Fitting an antibody to an Anaerolineae phosphoesterase

How can one binder satisfy greasy side chains, exposed backbone and charges of both signs? This site on a phosphoesterase from an Anaerolineae bacterium presents all three, and any polar group buried against it needs a partner to replace the water it loses. The structures and outcomes here are computed predictions, with no binding measured.

Target: MAEEVAMLFGVVSDTHGYFQPGLRKLFKGVDHILHAGDIDSQSVMAALEEIAPVTAVHGNVDRGLLAARYPAWLDMEVEGHRLLLVHRGGRVLQAEPTLAAILRRICPDIVVYGHTHRAQAGWEGSIYSFNPGLGGRPRLGIRPSAGLLVVEPGRVEGTIHML

Starting antibody Fv: VH: QVQLVQSGAEVKKPGASVKVSCKASGYDFEEFNIHWVRQAPGQGLEWMGYIKVFFDKAEYNQKFKDRVTMTRDTSTSTVYMELSSLRSEDTAVYYCARYDGSVQSLHYWGQGTLVTVSS VL: DVVMTQSPLSLPVTLGQPASISCRSSQSLLGSDGENVLHWFQQRPGQSPRRLIYKASNRDSGVPDRFSGSGSGTDFTLKISRVEAEDVGVYYCSQSYYKPYTFGGGTKVEIK

The predicted pose of the binder on its target:
Amino acid sequence: MAEEVAMLFGVVSDTHGYFQPGLRKLFKGVDHILHAGDIDSQSVMAALEEIAPVTAVHGNVDRGLLAARYPAWLDMEVEGHRLLLVHRGGRVLQAEPTLAAILRRICPDIVVYGHTHRAQAGWEGSIYSFNPGLGGRPRLGIRPSAGLLVVEPGRVEGTIHML
Amino acid sequence: QVQLVQSGAEVKKPGASVKVSCKASGYDFEEFNIHWVRQAPGQGLEWMGYIKVFFDKAEYNQKFKDRVTMTRDTSTSTVYMELSSLRSEDTAVYYCARYDGSVQSLHYWGQGTLVTVSS
Amino acid sequence: DVVMTQSPLSLPVTLGQPASISCRSSQSLLGSDGENVLHWFQQRPGQSPRRLIYKASNRDSGVPDRFSGSGSGTDFTLKISRVEAEDVGVYYCSQSYYKPYTFGGGTKVEIK
Repeated sequence: MAEEVAMLFGVVSDTHGYFQPGLRKLFKGVDHILHAGDIDSQSVMAALEEIAPVTAVHGNVDRGLLAARYPAWLDMEVEGHRLLLVHRGGRVLQAEPTLAAILRRICPDIVVYGHTHRAQAGWEGSIYSFNPGLGGRPRLGIRPSAGLLVVEPGRVEGTIHML
Repeated sequence: QVQLVQSGAEVKKPGASVKVSCKASGYDFEEFNIHWVRQAPGQGLEWMGYIKVFFDKAEYNQKFKDRVTMTRDTSTSTVYMELSSLRSEDTAVYYCARYDGSVQSLHYWGQGTLVTVSS
Repeated sequence: DVVMTQSPLSLPVTLGQPASISCRSSQSLLGSDGENVLHWFQQRPGQSPRRLIYKASNRDSGVPDRFSGSGSGTDFTLKISRVEAEDVGVYYCSQSYYKPYTFGGGTKVEIK
């Protein structure tokens, strides 16, 4: 009924083979986890699956079994919104040809992506863009982060959380 | 200044079709979606559906799904709503309105287009 | 579909007196952020609708402060603290939480 109108996603990307222990607390109680690519180790996926069901795409560093197991992109319908999960996302109006082709096919309301290691959440016109940031080990000038994404029939809101 | 300027009034017979235009200016046309709402004489407002302008992809209120088509032309910054198999109860003023996703509401409205379906 | 029920349907008001319009939705419009996806529109005679209030209580730019919105969940109110001649028209509540988007039946405000 009213309680079934919201889907809560845990969102992580660019873990690069390292499972941030803070994800257990942050993702406690999420309905589903999205991984936007650059997984680099099945051990990360195993740890995430202990928390909630995981849907993932592969990124540019994912090879072998990871690249074979996870698609380059995927889409789903969530509470009446079309969600695109893709590693190399970004600005819709200035998308590179490969992304532009995917966008034209899927016509998403929500784009969840990674790759840049820079967290971002907000509306680009009528499309909600969400990048959880760098989900793995800290890098020079970049703190690790992950996200929570709430999707309701009439609301989409993401929050970025430092790890 | 966001403006939505619609085509002029039309008179149609039952069974015909009508195509109403809505020309947008004052903003990046492809960035925002456009919704259509109609108002029968002396009646309230009824949401018909919307078009994802960037993608030329529409979603319709199920009440109209088999009779309504929404399209756009980026070269003229114009959206269109076509309603077919017209009946007398389709007599109404038809409005286009721009959707503001950040507050999830219709904000800027066109001036309306009267479509009269007679005899 | 979410049914939006307004009352009263007709509201004659003496100039300078307050007016209050009720809107009830058949389902909660309260989002998980604590905000309600419920809006108020004014339609003056012969004009297109104009948004007055968005998300239950937020006044649009250029809307006089005599207009205020309140309520949560399923029960909402639009108030005009002192009705002026220019406030004549029909007022609609609207929800855009669930598709199809729906409107209340309208409340006609008149000066008596």

Numbering runs sequentially along each chain. Binder residues are marked heavy or light; all others are the target's. Each round modifies the incumbent, the best design so far.

Round 1 tries heavy p.Asn33Leu + heavy p.Lys52Thr + light p.Tyr98Leu. Heavy Asn33 meets Ser126, heavy Lys52 bonds to Cys107's backbone and pairs with Asp109, and light Tyr98 rests on Val5 and Pro153. A colleague expects poorer binding. Does the prediction agree?

Result: Yes, far poorer, with no reliable pose. Losing the lysine's salt bridge is a plausible cause, but the replacements cannot be separated.

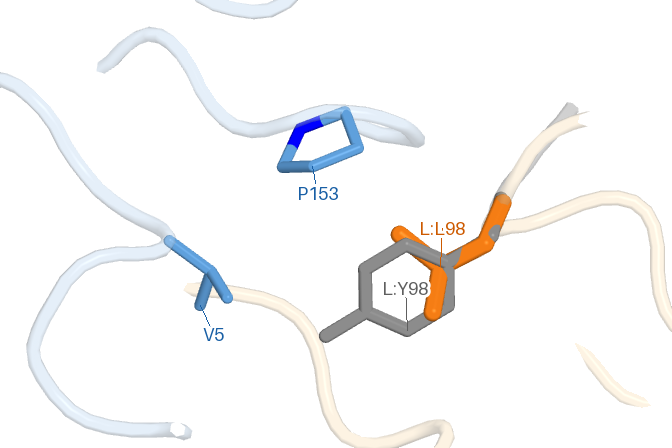
Light p.Tyr98Leu, overlaid on the incumbent's pose near Val5 and Pro153, with the old side chain gray, the new orange and target residues blue. The close-ups each come from a single predicted structure, whose polar contacts are dashed; the discussion ignores those that don't recur across predictions.

Round 2 tries light p.Asp33Glu + light p.Tyr97Leu. Light Asp33 pairs with Arg155, while light Tyr97 lies along Glu152, Pro153 and Gly154, hydrogen bonding to the first and last. Is the predicted tag better, worse or tie?

Result: Worse, by a wide margin, and the binder's placement is uncertain. Leucine's side chain cannot hydrogen bond to Glu152, and the longer glutamate may misplace its charge.

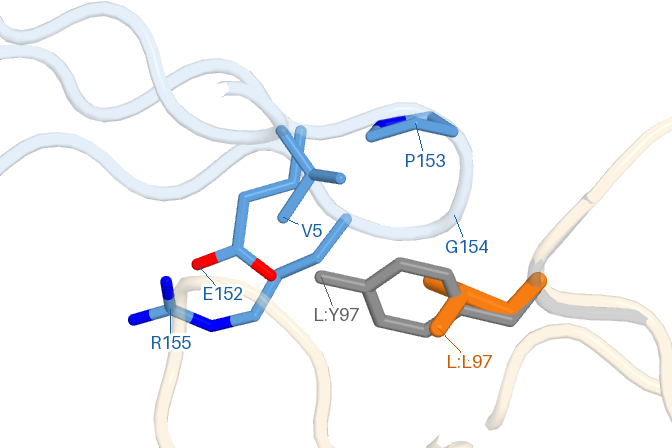
Light p.Tyr97Leu, overlaid on the incumbent's pose beside Glu152, Pro153 and Gly154.

Round 3 tries heavy p.Phe32Asn + light p.Ser32Ile + light p.Tyr98Met. Heavy Phe32 covers Gly125, light Ser32 hydrogen bonds to Glu152 and Arg155, and light Tyr98 contacts Val5 and Pro153. Is this variant predicted to bind more tightly?

Result: No, much less tightly, without a trustworthy pose. Removing an aromatic cover or putting a greasy branch between two charges could each be costly.

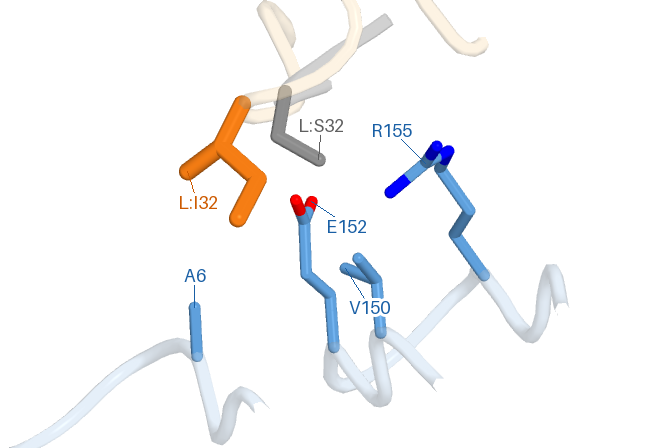
Light p.Ser32Ile near Glu152 and Arg155.

Round 4 tries heavy p.Phe54Ile + light p.Gly31Pro + light p.Tyr98Met. Heavy Phe54 leans on Val92 and Leu93, light Gly31 grazes Glu152, and light Tyr98 still meets Val5 and Pro153. Would this swap improve predicted binding?

Result: No, it is a lateral change, so the incumbent stays. Isoleucine keeps both contacts, proline meets Arg155, and methionine only brushes Pro153. Light Ser32 and light Asp33 now bond to Arg155 through backbone, and the salt bridge goes. Methionine's acceptance here suggests that the other replacements explain round 3.

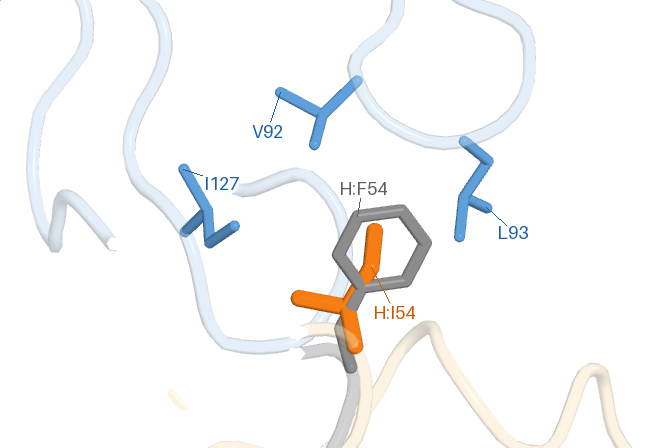
Heavy p.Phe54Ile beside Val92, Leu93 and Ile127.

Round 5 tries heavy p.Tyr50Ile + heavy p.Lys52Val. Heavy Tyr50 skims Asp109, and heavy Lys52 engages both Asp109 and Cys107. Is a colleague justified in expecting weaker binding?

Result: Yes, it is predicted to be far weaker, and no dependable pose emerges. As in round 1, Asp109 loses its positive partner, which casts suspicion on removing the lysine.

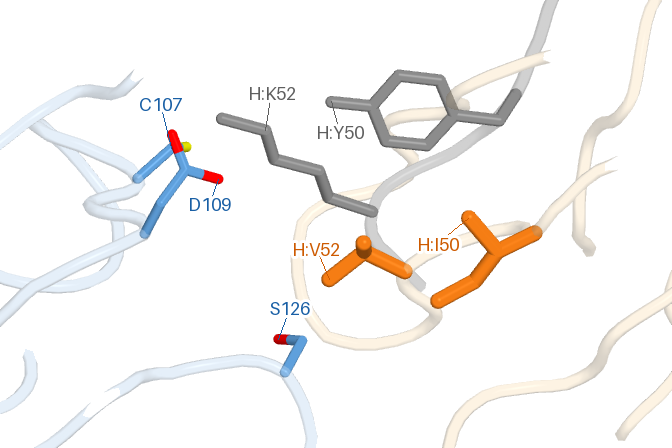
Heavy p.Tyr50Ile + heavy p.Lys52Val near Cys107, Asp109 and Ser126.

Round 6 tries heavy p.Phe54Ser, replacing the ring against Val92 and Leu93. Which tag does the prediction give: better, worse or tie?

Result: Tie. Serine makes no lasting contact, but heavy Glu30 reaches Leu93, heavy Phe55 reaches Val92, and heavy Glu31 leaves Gly125 and pairs with Arg91. Neighbors apparently compensate for the ring.

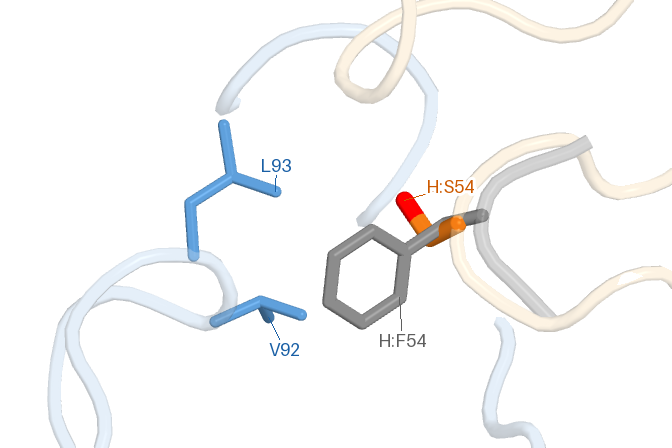
Heavy p.Phe54Ser with Val92 and Leu93.

Round 7 tries heavy p.Glu31Leu + heavy p.Asn33His + heavy p.Ser102Glu. Heavy Glu31 touches Leu93 and bonds to the backbones of Gly125 and Ser126, heavy Asn33 meets Ser126, and heavy Ser102 hardly reaches Trp123. Is tighter binding predicted?

Result: Yes, and this becomes the incumbent. Leucine sits against Leu93 and Glu124, histidine against Ser126, and glutamate against Trp123. The backbone bonds to Ser126 survive, and heavy Tyr99 adds another. Leucine plausibly suits these neighbors better than an acid does, though no replacement can take sole credit.

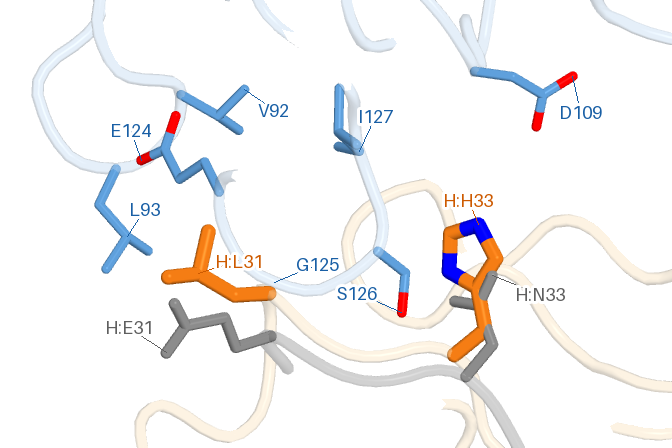
Heavy p.Glu31Leu + heavy p.Asn33His beside Leu93, Glu124, Gly125 and Ser126.

Round 8 tries light p.Gln27Tyr, where the glutamine has no persistent target contact. Would adopting it improve the predicted hit?

Result: No, it is a sideways move and is not kept. Tyrosine reaches Ala2, probably too peripheral a contact to matter.

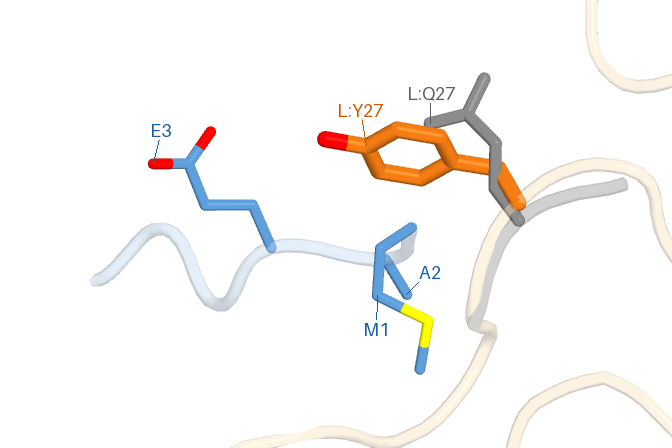
Light p.Gln27Tyr near Met1, Ala2 and Glu3.

Round 9 tries heavy p.Lys52Tyr + heavy p.Tyr99Thr + heavy p.Glu102Tyr. The old residues respectively engage Cys107 and Asp109, bond through backbone to Ser126, and rest on Trp123. A colleague suspects poorer binding. Does the prediction concur?

Result: Yes, it is poorer. Heavy Tyr52 hydrogen bonds to Asp109 but supplies no charge, the other two barely reach their partners, and heavy Gln104 loses its bond to Gly154. The missing salt bridge again may contribute.

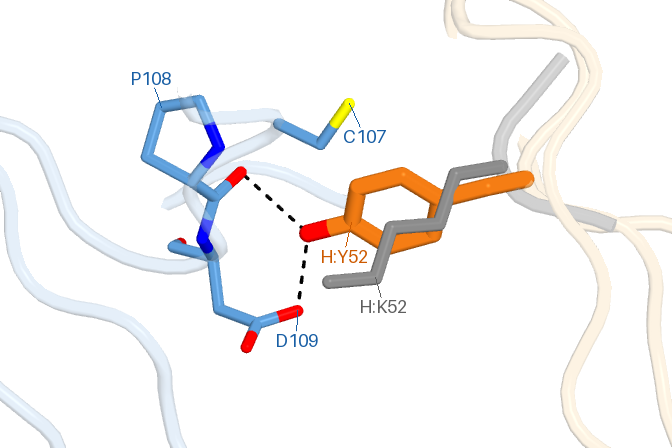
Heavy p.Lys52Tyr beside Cys107, Pro108 and Asp109.

Round 10 tries heavy p.Phe55Tyr. The phenylalanine nestles among Leu103, Cys107, Pro108 and Ile127. Is the predicted outcome better, worse or tie?

Result: Better, and it is carried forward. Tyrosine preserves that packing and hydrogen bonds to Pro108's backbone, while heavy Phe54 gains Leu103. The hydroxyl likely pays because it finds a partner without displacing the ring.

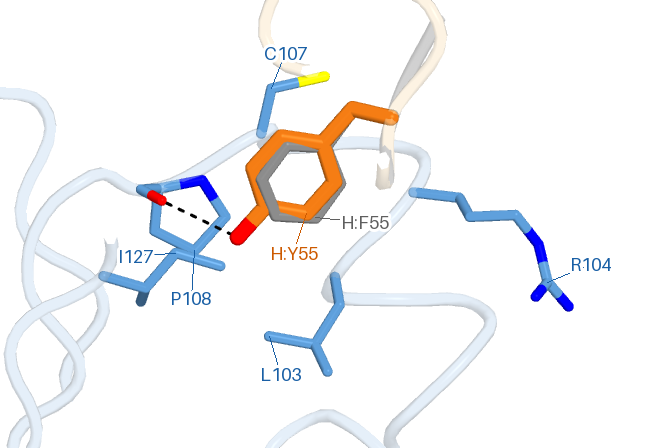
Heavy p.Phe55Tyr among Leu103, Cys107, Pro108 and Ile127.

Round 11 tries heavy p.Glu102Trp, replacing the glutamate that lies against Trp123. Is the variant expected to bind more tightly?

Result: No, about as tightly, so glutamate stays. Tryptophan touches the same residue and gains no other, suggesting that extra bulk has little to do here.

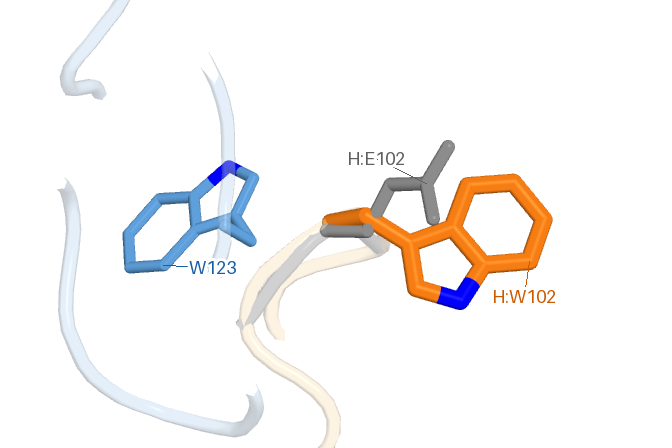
Heavy p.Glu102Trp next to Trp123.

Round 12 tries heavy p.Gln104Phe. The glutamine hydrogen bonds to Gly154's backbone. Would this swap improve predicted binding?

Result: Yes, an improvement, giving a new incumbent. Phenylalanine gives up the bond but fits against His81, Trp123, Gly154 and Arg155. Broad contact with these flat groups probably outweighs the lost hydrogen bond.

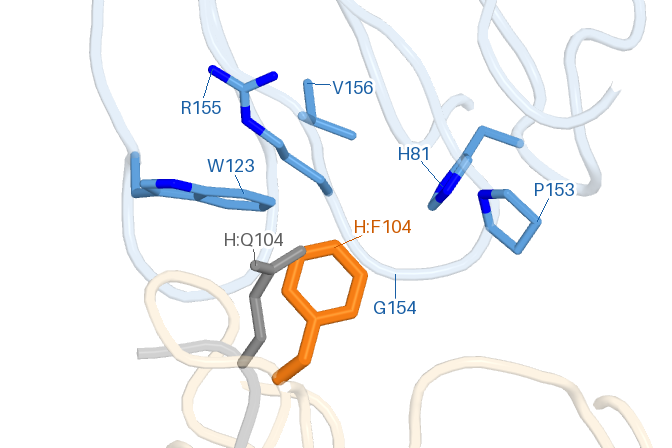
Heavy p.Gln104Phe among His81, Trp123, Gly154 and Arg155.

Round 13 tries heavy p.Phe32Leu + light p.Lys99Ser. Heavy Phe32 covers Gly125, and light Lys99 just brushes Gly80. A colleague anticipates weaker binding. Is that the prediction?

Result: Yes, far weaker. Leucine still touches Gly125, serine loses contact, heavy Tyr99 drops its bond to Ser126, and heavy Phe54 gains Arg104. These shifts hardly explain so large a fall. Together with round 3, they hint that the ring matters, perhaps by supporting its loop.

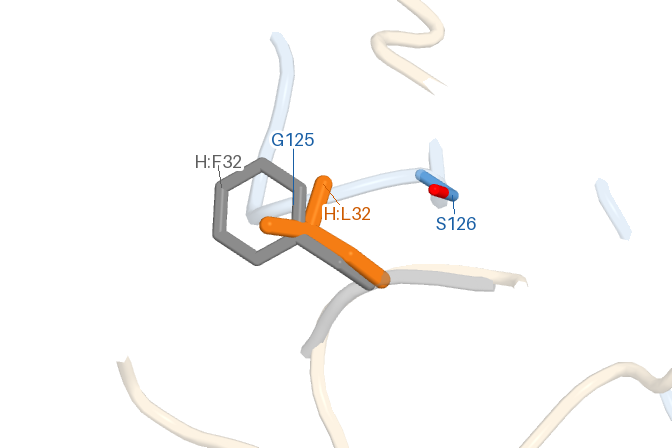
Heavy p.Phe32Leu beside Gly125 and Ser126.

Round 14 tries heavy p.Tyr99Met + light p.Tyr97Arg. Heavy Tyr99 bonds through backbone to Ser126, while light Tyr97 bonds to Glu152 and Gly154 and rests on Pro153. Is the predicted tag better, worse or tie?

Result: Better, and both replacements are kept. Methionine only grazes Ser126. Arginine loses Gly154 but forms a salt bridge with Glu152 and bonds to Pro153's backbone. Charge pairing, unavailable to round 2's leucine, is a likely reason, although the replacements are not tested apart.

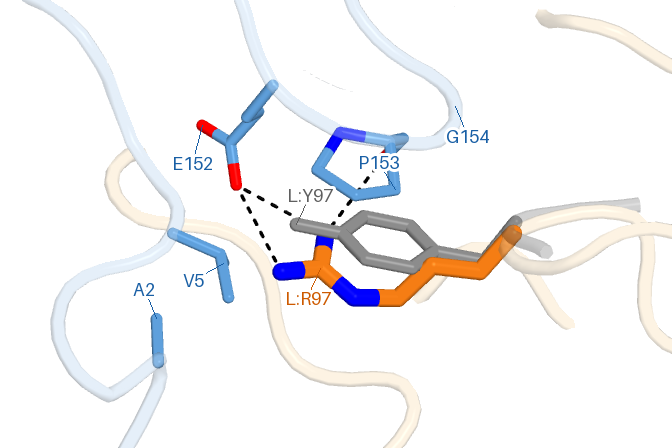
Light p.Tyr97Arg near Glu152, Pro153 and Gly154.

The overall best is this variant, predicted to bind far better than the start, with a confidently modelled interface. It carries heavy p.Glu31Leu + p.Asn33His + p.Tyr99Met + p.Ser102Glu + p.Phe55Tyr + p.Gln104Phe, together with light p.Tyr97Arg.

Final design: VH: QVQLVQSGAEVKKPGASVKVSCKASGYDFELFHIHWVRQAPGQGLEWMGYIKVFYDKAEYNQKFKDRVTMTRDTSTSTVYMELSSLRSEDTAVYYCARMDGEVFSLHYWGQGTLVTVSS VL: DVVMTQSPLSLPVTLGQPASISCRSSQSLLGSDGENVLHWFQQRPGQSPRRLIYKASNRDSGVPDRFSGSGSGTDFTLKISRVEAEDVGVYYCSQSRYKPYTFGGGTKVEIK

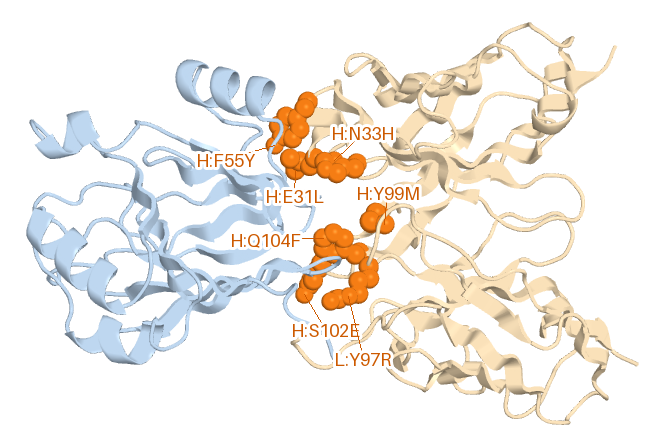
The whole final complex, with the target pale blue, the binder pale orange and side chains that differ from the start as orange spheres.

What does this target want? The clearest predicted preferences, each isolated by a single replacement, are tyrosine at heavy 55, packing near Ile127 while bonding to Pro108, and phenylalanine at heavy 104, against His81, Trp123 and Arg155.

From combined replacements, the predictions also favor positive partners for two target acids: heavy Lys52 for Asp109 and light Arg97 for Glu152. They favor heavy Leu31, Phe32 and His33 along the stretch from Glu124 to Ser126, and small polar light Ser32 between Glu152 and Arg155. Heavy 54 and light 98 appear more forgiving, while extra bulk at heavy 102 or light 27 brings no predicted gain. Avoid neutralizing heavy 52, removing the ring at heavy 32, or placing aliphatic side chains at light 32 and 97, bearing in mind that each of these loses only in company with other changes.